# Fitting a nanobody to the helices of a HEPN domain

An aspartate near the target's C-terminus was the most distinctive residue of this site, with the starting nanobody's CDR2 loop gathered around it. The target was a HEPN domain-containing protein, and the site lay across its helices.

Target sequence: MASKELNAAQHAQTAQDFLTASDREFAAGDHLQGSEKLYGAATQAIIALCQQRGWRYKSHRAMQQAVTALAREYDDPFIVSGYDSAQRFHENFFHDNLEDYEIEASRPAVHQFVARLLDILDGGQSGG

Starting nanobody: QVQLVESGGALVQPGGSLRLSCAASGFTSRVLMSSWYRQAPGKEREWVAAIFFKGGSTSYEDSVKGRFTISRDDARNTVYLQMNSLKPEDTAVYYCARWELKDDLTRLYWGQGTQVTVSS

Backbone model:
């Protein structure tokens, strides 16, 4: 059914744009904006999948439930731990509590999380 | 060194067709997706269409759906945009974008663009 609609591709595109923007923000030393962009990339990828699946996505609980459901469906606990990494960047946006080395060590997990979710999106309804 | 090279832009009359190509060379990392964007004079660049490389799913902006088709030829490492029923509002520089997963980070690459002009 449905729902790899017009909006899923837009959310997937936005997720990639946010990863690119986060790289620029971190390179410019704006750790808070870089962190917000990383978290935003993860949520955009989740929204794309939720729209495809007809799942709720308009609350933090709904996004967490989606991540847990995807991790179970694919037997892939990285989906949960990757999302946990994105949430650490969300907290850093508000609290400025990550050092440079923590940011550099954790950024790849968010990039890989987005890539993983977009692979799942691409494999959903295409029937290929 | 990596390159994306667009080609196929031209002047055409309303109702005409064009096929744009985006040839990729020098890439060694896993490609995630490719997209076409366009930018008309005085406007922001806008997304047009995307194709994913694992399953081949495609998606389109509402204003081009039914008229444009994105596709790929993996043997030639090329992505295409077939544009039919062209309208003057499709006039723009068209850019291809390619996302790869390199060294555990997503990397975005742009082509230099190809001009499409639709006028009578």
């Amino acid at each position: 059914m449905a729902s790899k609609e017009l909006n899923a591709a837009q959310h997937a595109q936005t997720a990639q744009d946010f990863l690119t923007a986060s790289d620029r923000e971190f390179a410019a030393g704006d750790h808070l904006q870089g962190s917000e962009k990383l978290y935003g990339a993860a949520t955009q990828a989740i929204i794309a999948l939720c729209q495809q699946r007809g799942w709720r996505y308009k609350s933090h609980r709904a996004m967490q439930q989606a991540v847990t459901a995807l991790a179970r469906e694919y037997d892939d606990p990285f989906i949960v731990s990757g999302y946990d990494s994105a949430q650490r960047f969300h907290e850093n946006f508000f609290h400025d509590n990550l050092e440079d080395y923590e940011i550099e060590a954790s950024r790849p997990a968010v990039h890989q999380f987005v890539a993983r979710l977009l692979d799942i999106l691409d494999g959903g309804q295409s029937g290929g | 060194q990596v390159q994306l090279v667009e080609s196929g832009g031209a002047l055409v009359q309303p109702g005409g067709s064009l096929r744009l190509s985006c040839a990729a060379s020098g890439f060694t990392s896993r490609v995630l997706m490719s997209s076409w964007y366009r930018q008309a004079p005085g406007k922001e660049r806008e997304w047009v269409a995307a194709i994913f490389f694992k399953g081949g799913s495609t998606s389109y902006e509402d204003s081009v759906k039914g008229r444009f088709t994105i596709s790929r030829d993996d043997a030639r490492n090329t992505v295409y945009l077939q544009m039919n029923s062209l309208k003057p509002e499709d006039t723009a520089v068209y850019y291809c974008a390619r996302w790869e997963l390199k060294d555990d980070l997503t990397r975005l690459y742009w082509g230099q663009g190809t001009q499409v002009t639709v006028s009578s």

Numbering runs sequentially along each chain, without an antibody scheme. Every structure and binding outcome here was computed rather than measured.

That aspartate was D122. Nearby, binder R30 formed a salt bridge with target D119. Binder M33, S35, Y37 and W47 surrounded target Q13, while CDR3 reached target Q16, H111 and Q112. Each mutant was made from, and compared with, the best design so far, called the baseline.

## L101→S

Binder L101, in CDR3, only grazed target A115. Changing it to serine brought a large predicted loss, and the baseline stood. The mutant could not be placed reliably on the target. So light a contact hardly explained this, though the leucine may have supported the loop's shape.

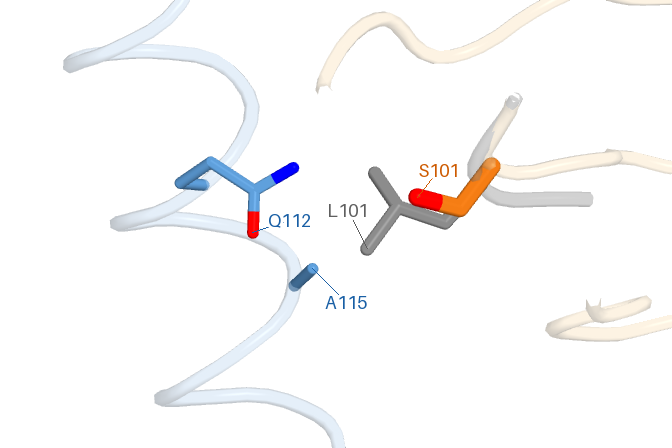
L101→S beside target Q112 and A115, with the old side chain gray, the new one orange and target residues blue. Throughout, dashed lines are the polar contacts of just the one model drawn; a bond that most other predictions lack is treated as absent in the text.

## F52→L

In CDR2, F52 rested against target A12, L121 and D122. Leucine was predicted to be helpful and entered the baseline. It kept the contacts with A12 and D122, while binder W47 and T106 gained hydrogen bonds to target Q13 and H111, respectively. A smaller hydrophobic side chain probably let the surfaces settle together more comfortably.

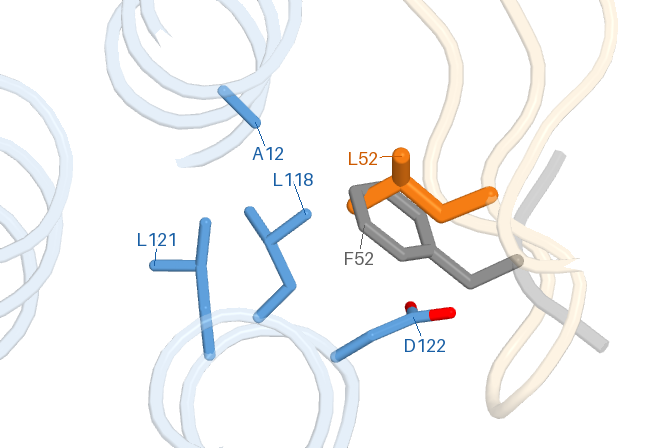
F52→L among target A12, L118, L121 and D122.

## L52→Q

Glutamine then replaced the new leucine, which lay against target A12 and D122. The predicted loss was large, so L52 stayed. No dependable binding pose emerged, perhaps because an amide is costly to bury against alanine, whose side chain offers no hydrogen bond.

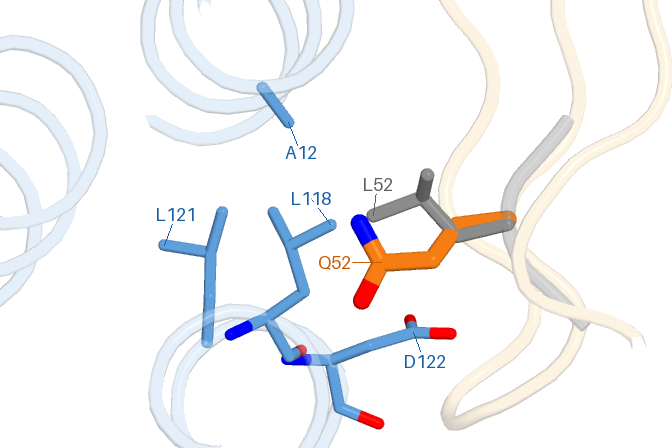
L52→Q laid onto the earlier design's pose, near target A12, L118, L121 and D122.

## K54→R

The CDR2 lysine touched target D119 and D122 and had a backbone hydrogen bond to D122. Arginine gave a large predicted gain and was carried forward.

R54 kept the packing and backbone bond at D122 but made no salt bridge itself. The new contacts were in CDR1: binder R30 now paired with target D122 as well as D119, and binder L32 lay against target L118 and D122. The benefit therefore seemed indirect, arising from how the loops sat on the helix.

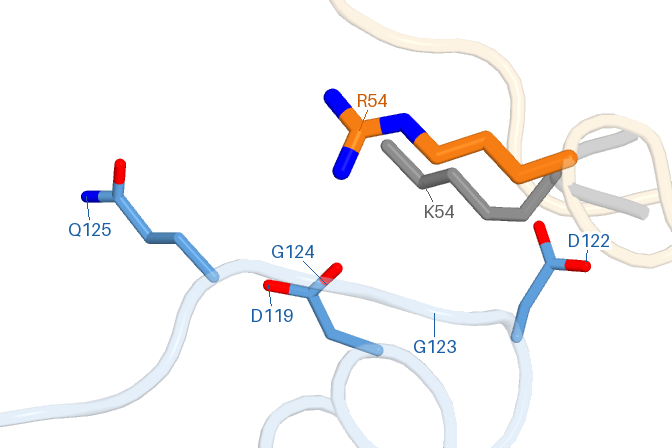
K54→R near target D119, D122 and G123, with the old binder laid onto the new pose.

## R30→K

Binder R30, now bridging target D119 and D122, was changed to lysine. This was predicted to be harmful, and arginine remained. K30 paired only with D119, and binder L32 came away from target L118 and D122. Arginine's broad guanidinium group could probably span the carboxylates in a way that lysine's amine could not.

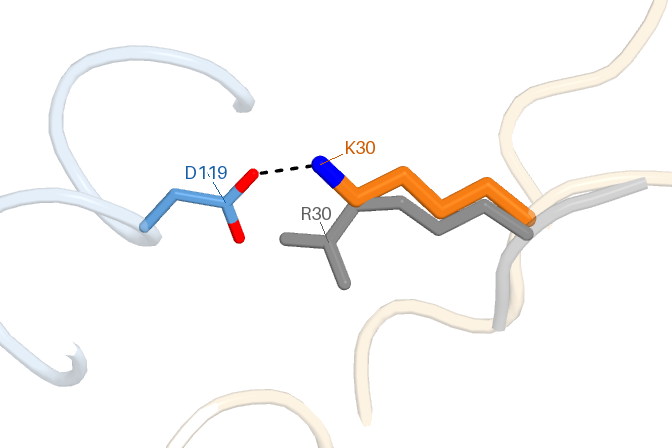
R30→K beside target D119, with the old binder superposed on the new pose.

## L52→I and R54→Q

This mutant altered binder L52, by now against target A8, A9 and D122, together with binder R54, which held D122 through packing and a backbone bond. The pair produced a large predicted loss and was discarded. The model offered no trustworthy pose. Isoleucine's branching or the missing positive charge might have been responsible, but their effects could not be separated.

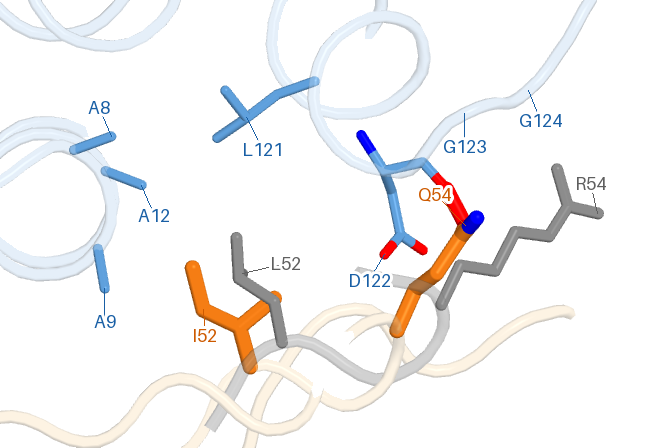
L52→I and R54→Q with target A8, A9, A12, L121 and D122.

## R54→L

Here only binder R54 changed, from its place against target D122. Leucine was predicted to be very harmful, leaving the baseline as it was. L54 kept the backbone bond and touched both D119 and D122, yet binder R30 lost its bridge to D122 and binder L32 shifted toward target A115. Local packing was apparently not enough. Since lysine had also fared much worse than arginine, both shape and charge may have mattered.

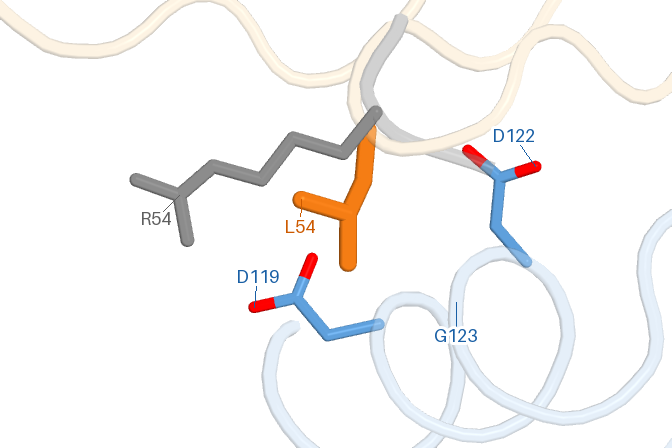
R54→L near target D119, D122 and G123, with the old binder placed on the new pose.

## L52→R and T58→D

Within CDR2, L52 contacted target A8, A9 and D122, while T58 just brushed A9. Making them arginine and aspartate led to a large predicted loss, and neither was kept. The complex could not be modelled with confidence. A bulky charge among alanines was a plausible cause, although the new aspartate could also have contributed.

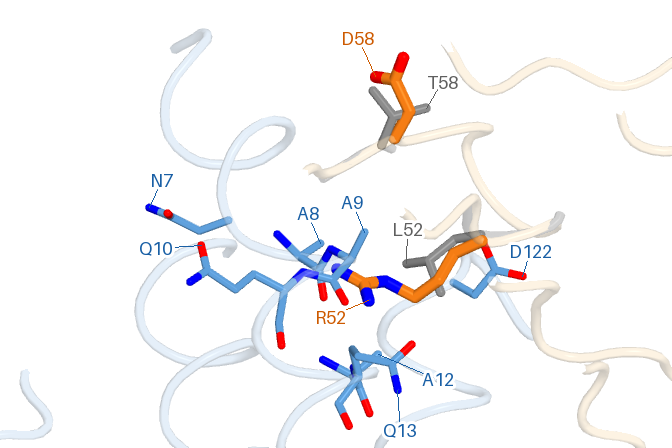
L52→R and T58→D laid onto the earlier design's pose, near target A8, A9, A12 and D122.

## S57→T

Binder S57, in CDR2, hydrogen-bonded to the backbone of target A9. With threonine came a predicted loss, so serine was retained. T57 bonded to target D122 instead, while binder R30 and L32 both lost their contacts with that residue. The extra methyl group may have nudged the binder into a position where the new bonds cost more than they returned.

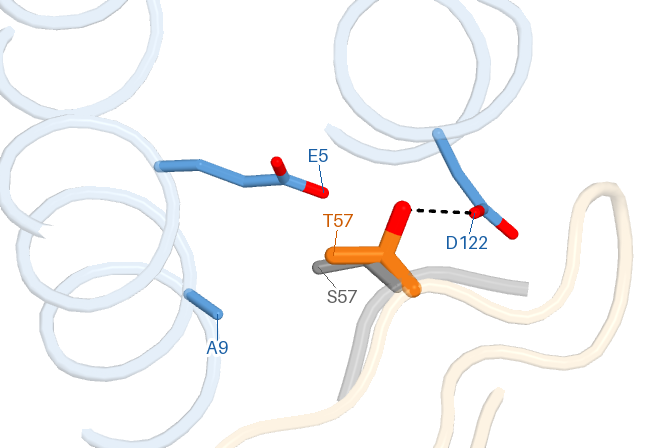
S57→T with target E5, A9 and D122, the old binder overlaid on the new pose.

## R30→S

Serine replaced the CDR1 arginine that paired with target D119 and D122. The result was a large predicted loss, and the baseline held. S30 made no lasting contact with the target, and binder L32 slipped off target L118 and D122. A short, neutral side chain presumably could neither reach the aspartates nor offset their charge.

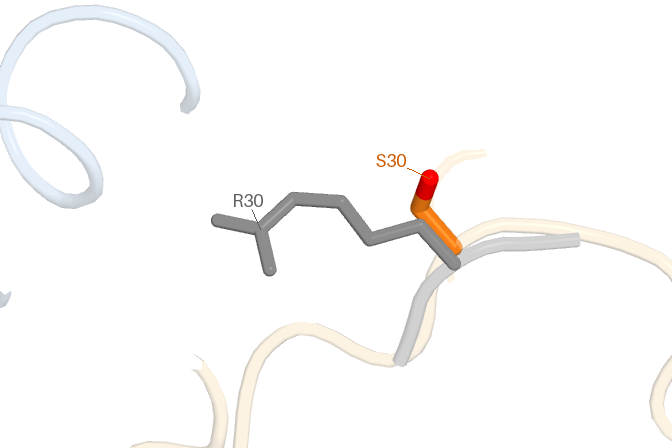
R30→S with the old binder laid onto the new pose and no target residue close enough to draw.

## R30→Q

The same arginine, with its bridges to target D119 and D122, was next changed to glutamine. This was predicted to be strongly harmful, and R30 stayed. Despite being longer than serine, Q30 also found no stable partner. The series suggested that positive charge secured D119, and that arginine's geometry added D122.

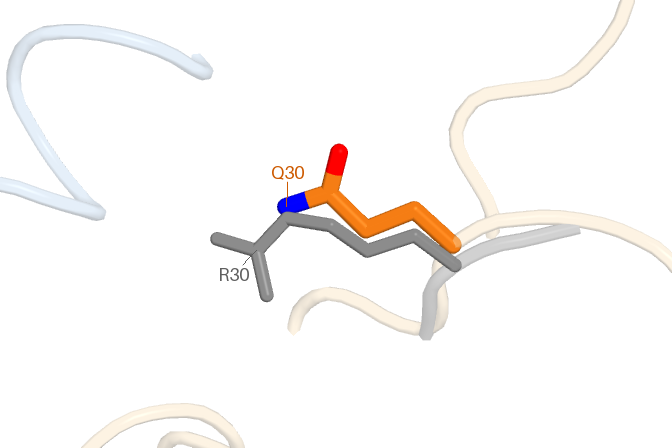
R30→Q with the old binder superposed on the new pose and no target residue near enough to show.

## L32→Y

In CDR1, L32 sat against target L118 and D122. A large predicted loss followed its change to tyrosine, so leucine was kept. Y32 preserved those contacts and added a hydrogen bond to target Q16, but binder L52 lost its packing on D122 and binder G55 its backbone bond there. The larger ring may have crowded CDR2 away from the aspartate.

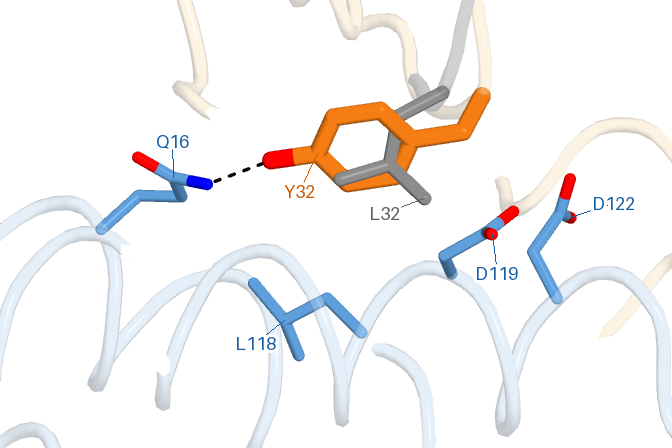
L32→Y among target Q16, L118, D119 and D122.

## G55→S and D104→G

G55 in CDR2 made a backbone hydrogen bond to target D122, and D104 in CDR3 only skimmed target Q112 and A115. Together, serine at 55 and glycine at 104 gave a predicted gain, and both joined the baseline.

S55 kept the backbone bond and added a side-chain bond to D122. G104 remained at the margin, and binder A50 came into contact with target Q13. The added bond may have helped, as may removing an acid from CDR3, but neither change was tested alone.

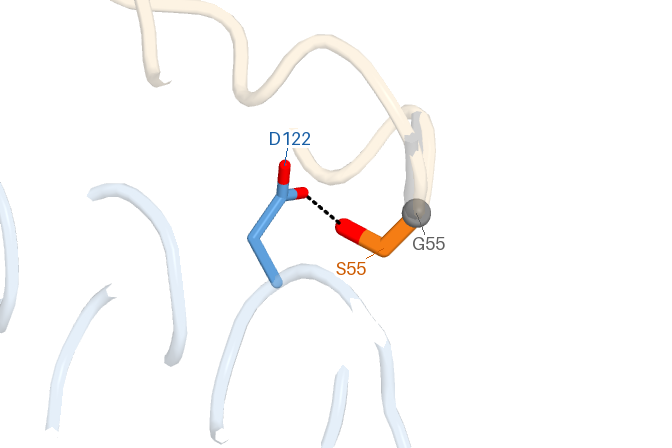
G55→S beside target D122.

## T58→I

Binder T58 made only glancing contact with target L6 and A9. Isoleucine was predicted to be harmless but of no clear benefit, so threonine stayed. I58 made a backbone hydrogen bond to target N7, while binder A50 lost its contact with target Q13. This side chain probably lay too near the edge for extra hydrophobic surface to matter.

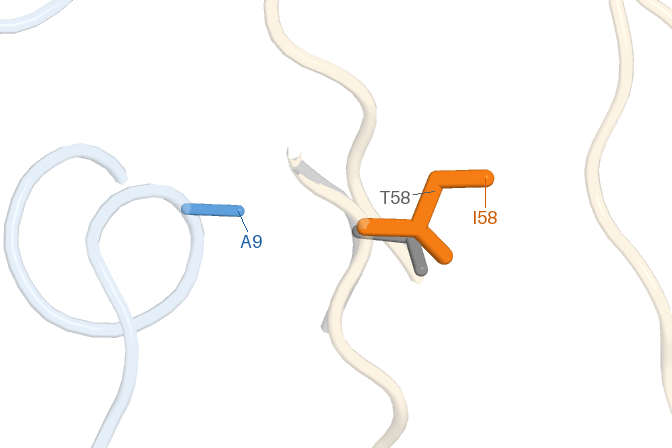
T58→I next to target A9.

## K102→D and G104→V

Both changes fell in CDR3, where K102 had no persistent target contact and G104 lightly touched target Q112 and A115. The predicted loss was large, and the baseline was unchanged. D102 likewise stayed clear of the target, while V104 pressed against Q112. These contacts did not explain the result. Reversing a charge near an acidic site, or stiffening the loop with valine, could each have played a part.

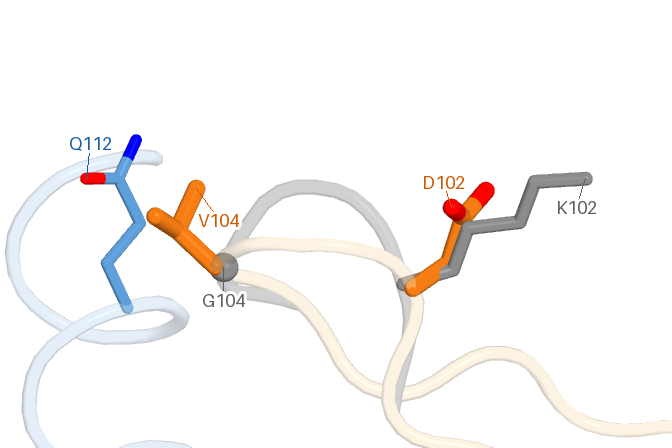
K102→D and G104→V, shown with target Q112.

## The design with F52→L, K54→R, G55→S and D104→G

The best design carried these four changes. It showed a large predicted gain over the starting nanobody, and its interface was modelled with confidence.

Final nanobody: QVQLVESGGALVQPGGSLRLSCAASGFTSRVLMSSWYRQAPGKEREWVAAILFRSGSTSYEDSVKGRFTISRDDARNTVYLQMNSLKPEDTAVYYCARWELKDGLTRLYWGQGTQVTVSS

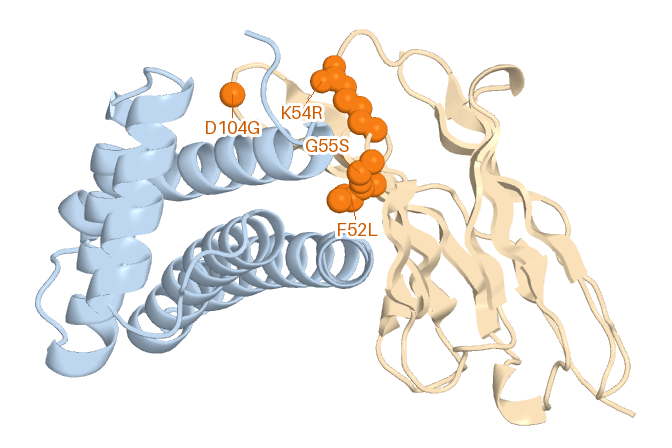
The whole final complex, with the target pale blue, the binder pale orange and side chains that differ from the start as orange spheres.

Above all, the predictions favored a binder arranged around target D119 and D122. That meant arginine at binder position 30 to bridge the aspartates, arginine at 54 against D122, and leucines at 32 and 52 to cover target L118 and the A8–A9 patch, respectively. Serine suited binder position 57, where it bonded to the target backbone, and serine at 55 was favored in company with glycine at 104. Binder L101, finally resting on target A115 and D119, was also worth keeping. Binder M33, S35, Y37 and W47 still enclosed target Q13, though no mutant tested them.

On the binder, the predictions disfavored replacing either arginine, even with lysine, as well as the aromatic rings tried at 32 and 52, glutamine at 52, threonine at 57 and serine at 101. Mutants that introduced an aspartate also fared badly, though each carried a second change. Across the run, a new hydrogen bond did not appear to compensate for loosening the existing contacts around target D122.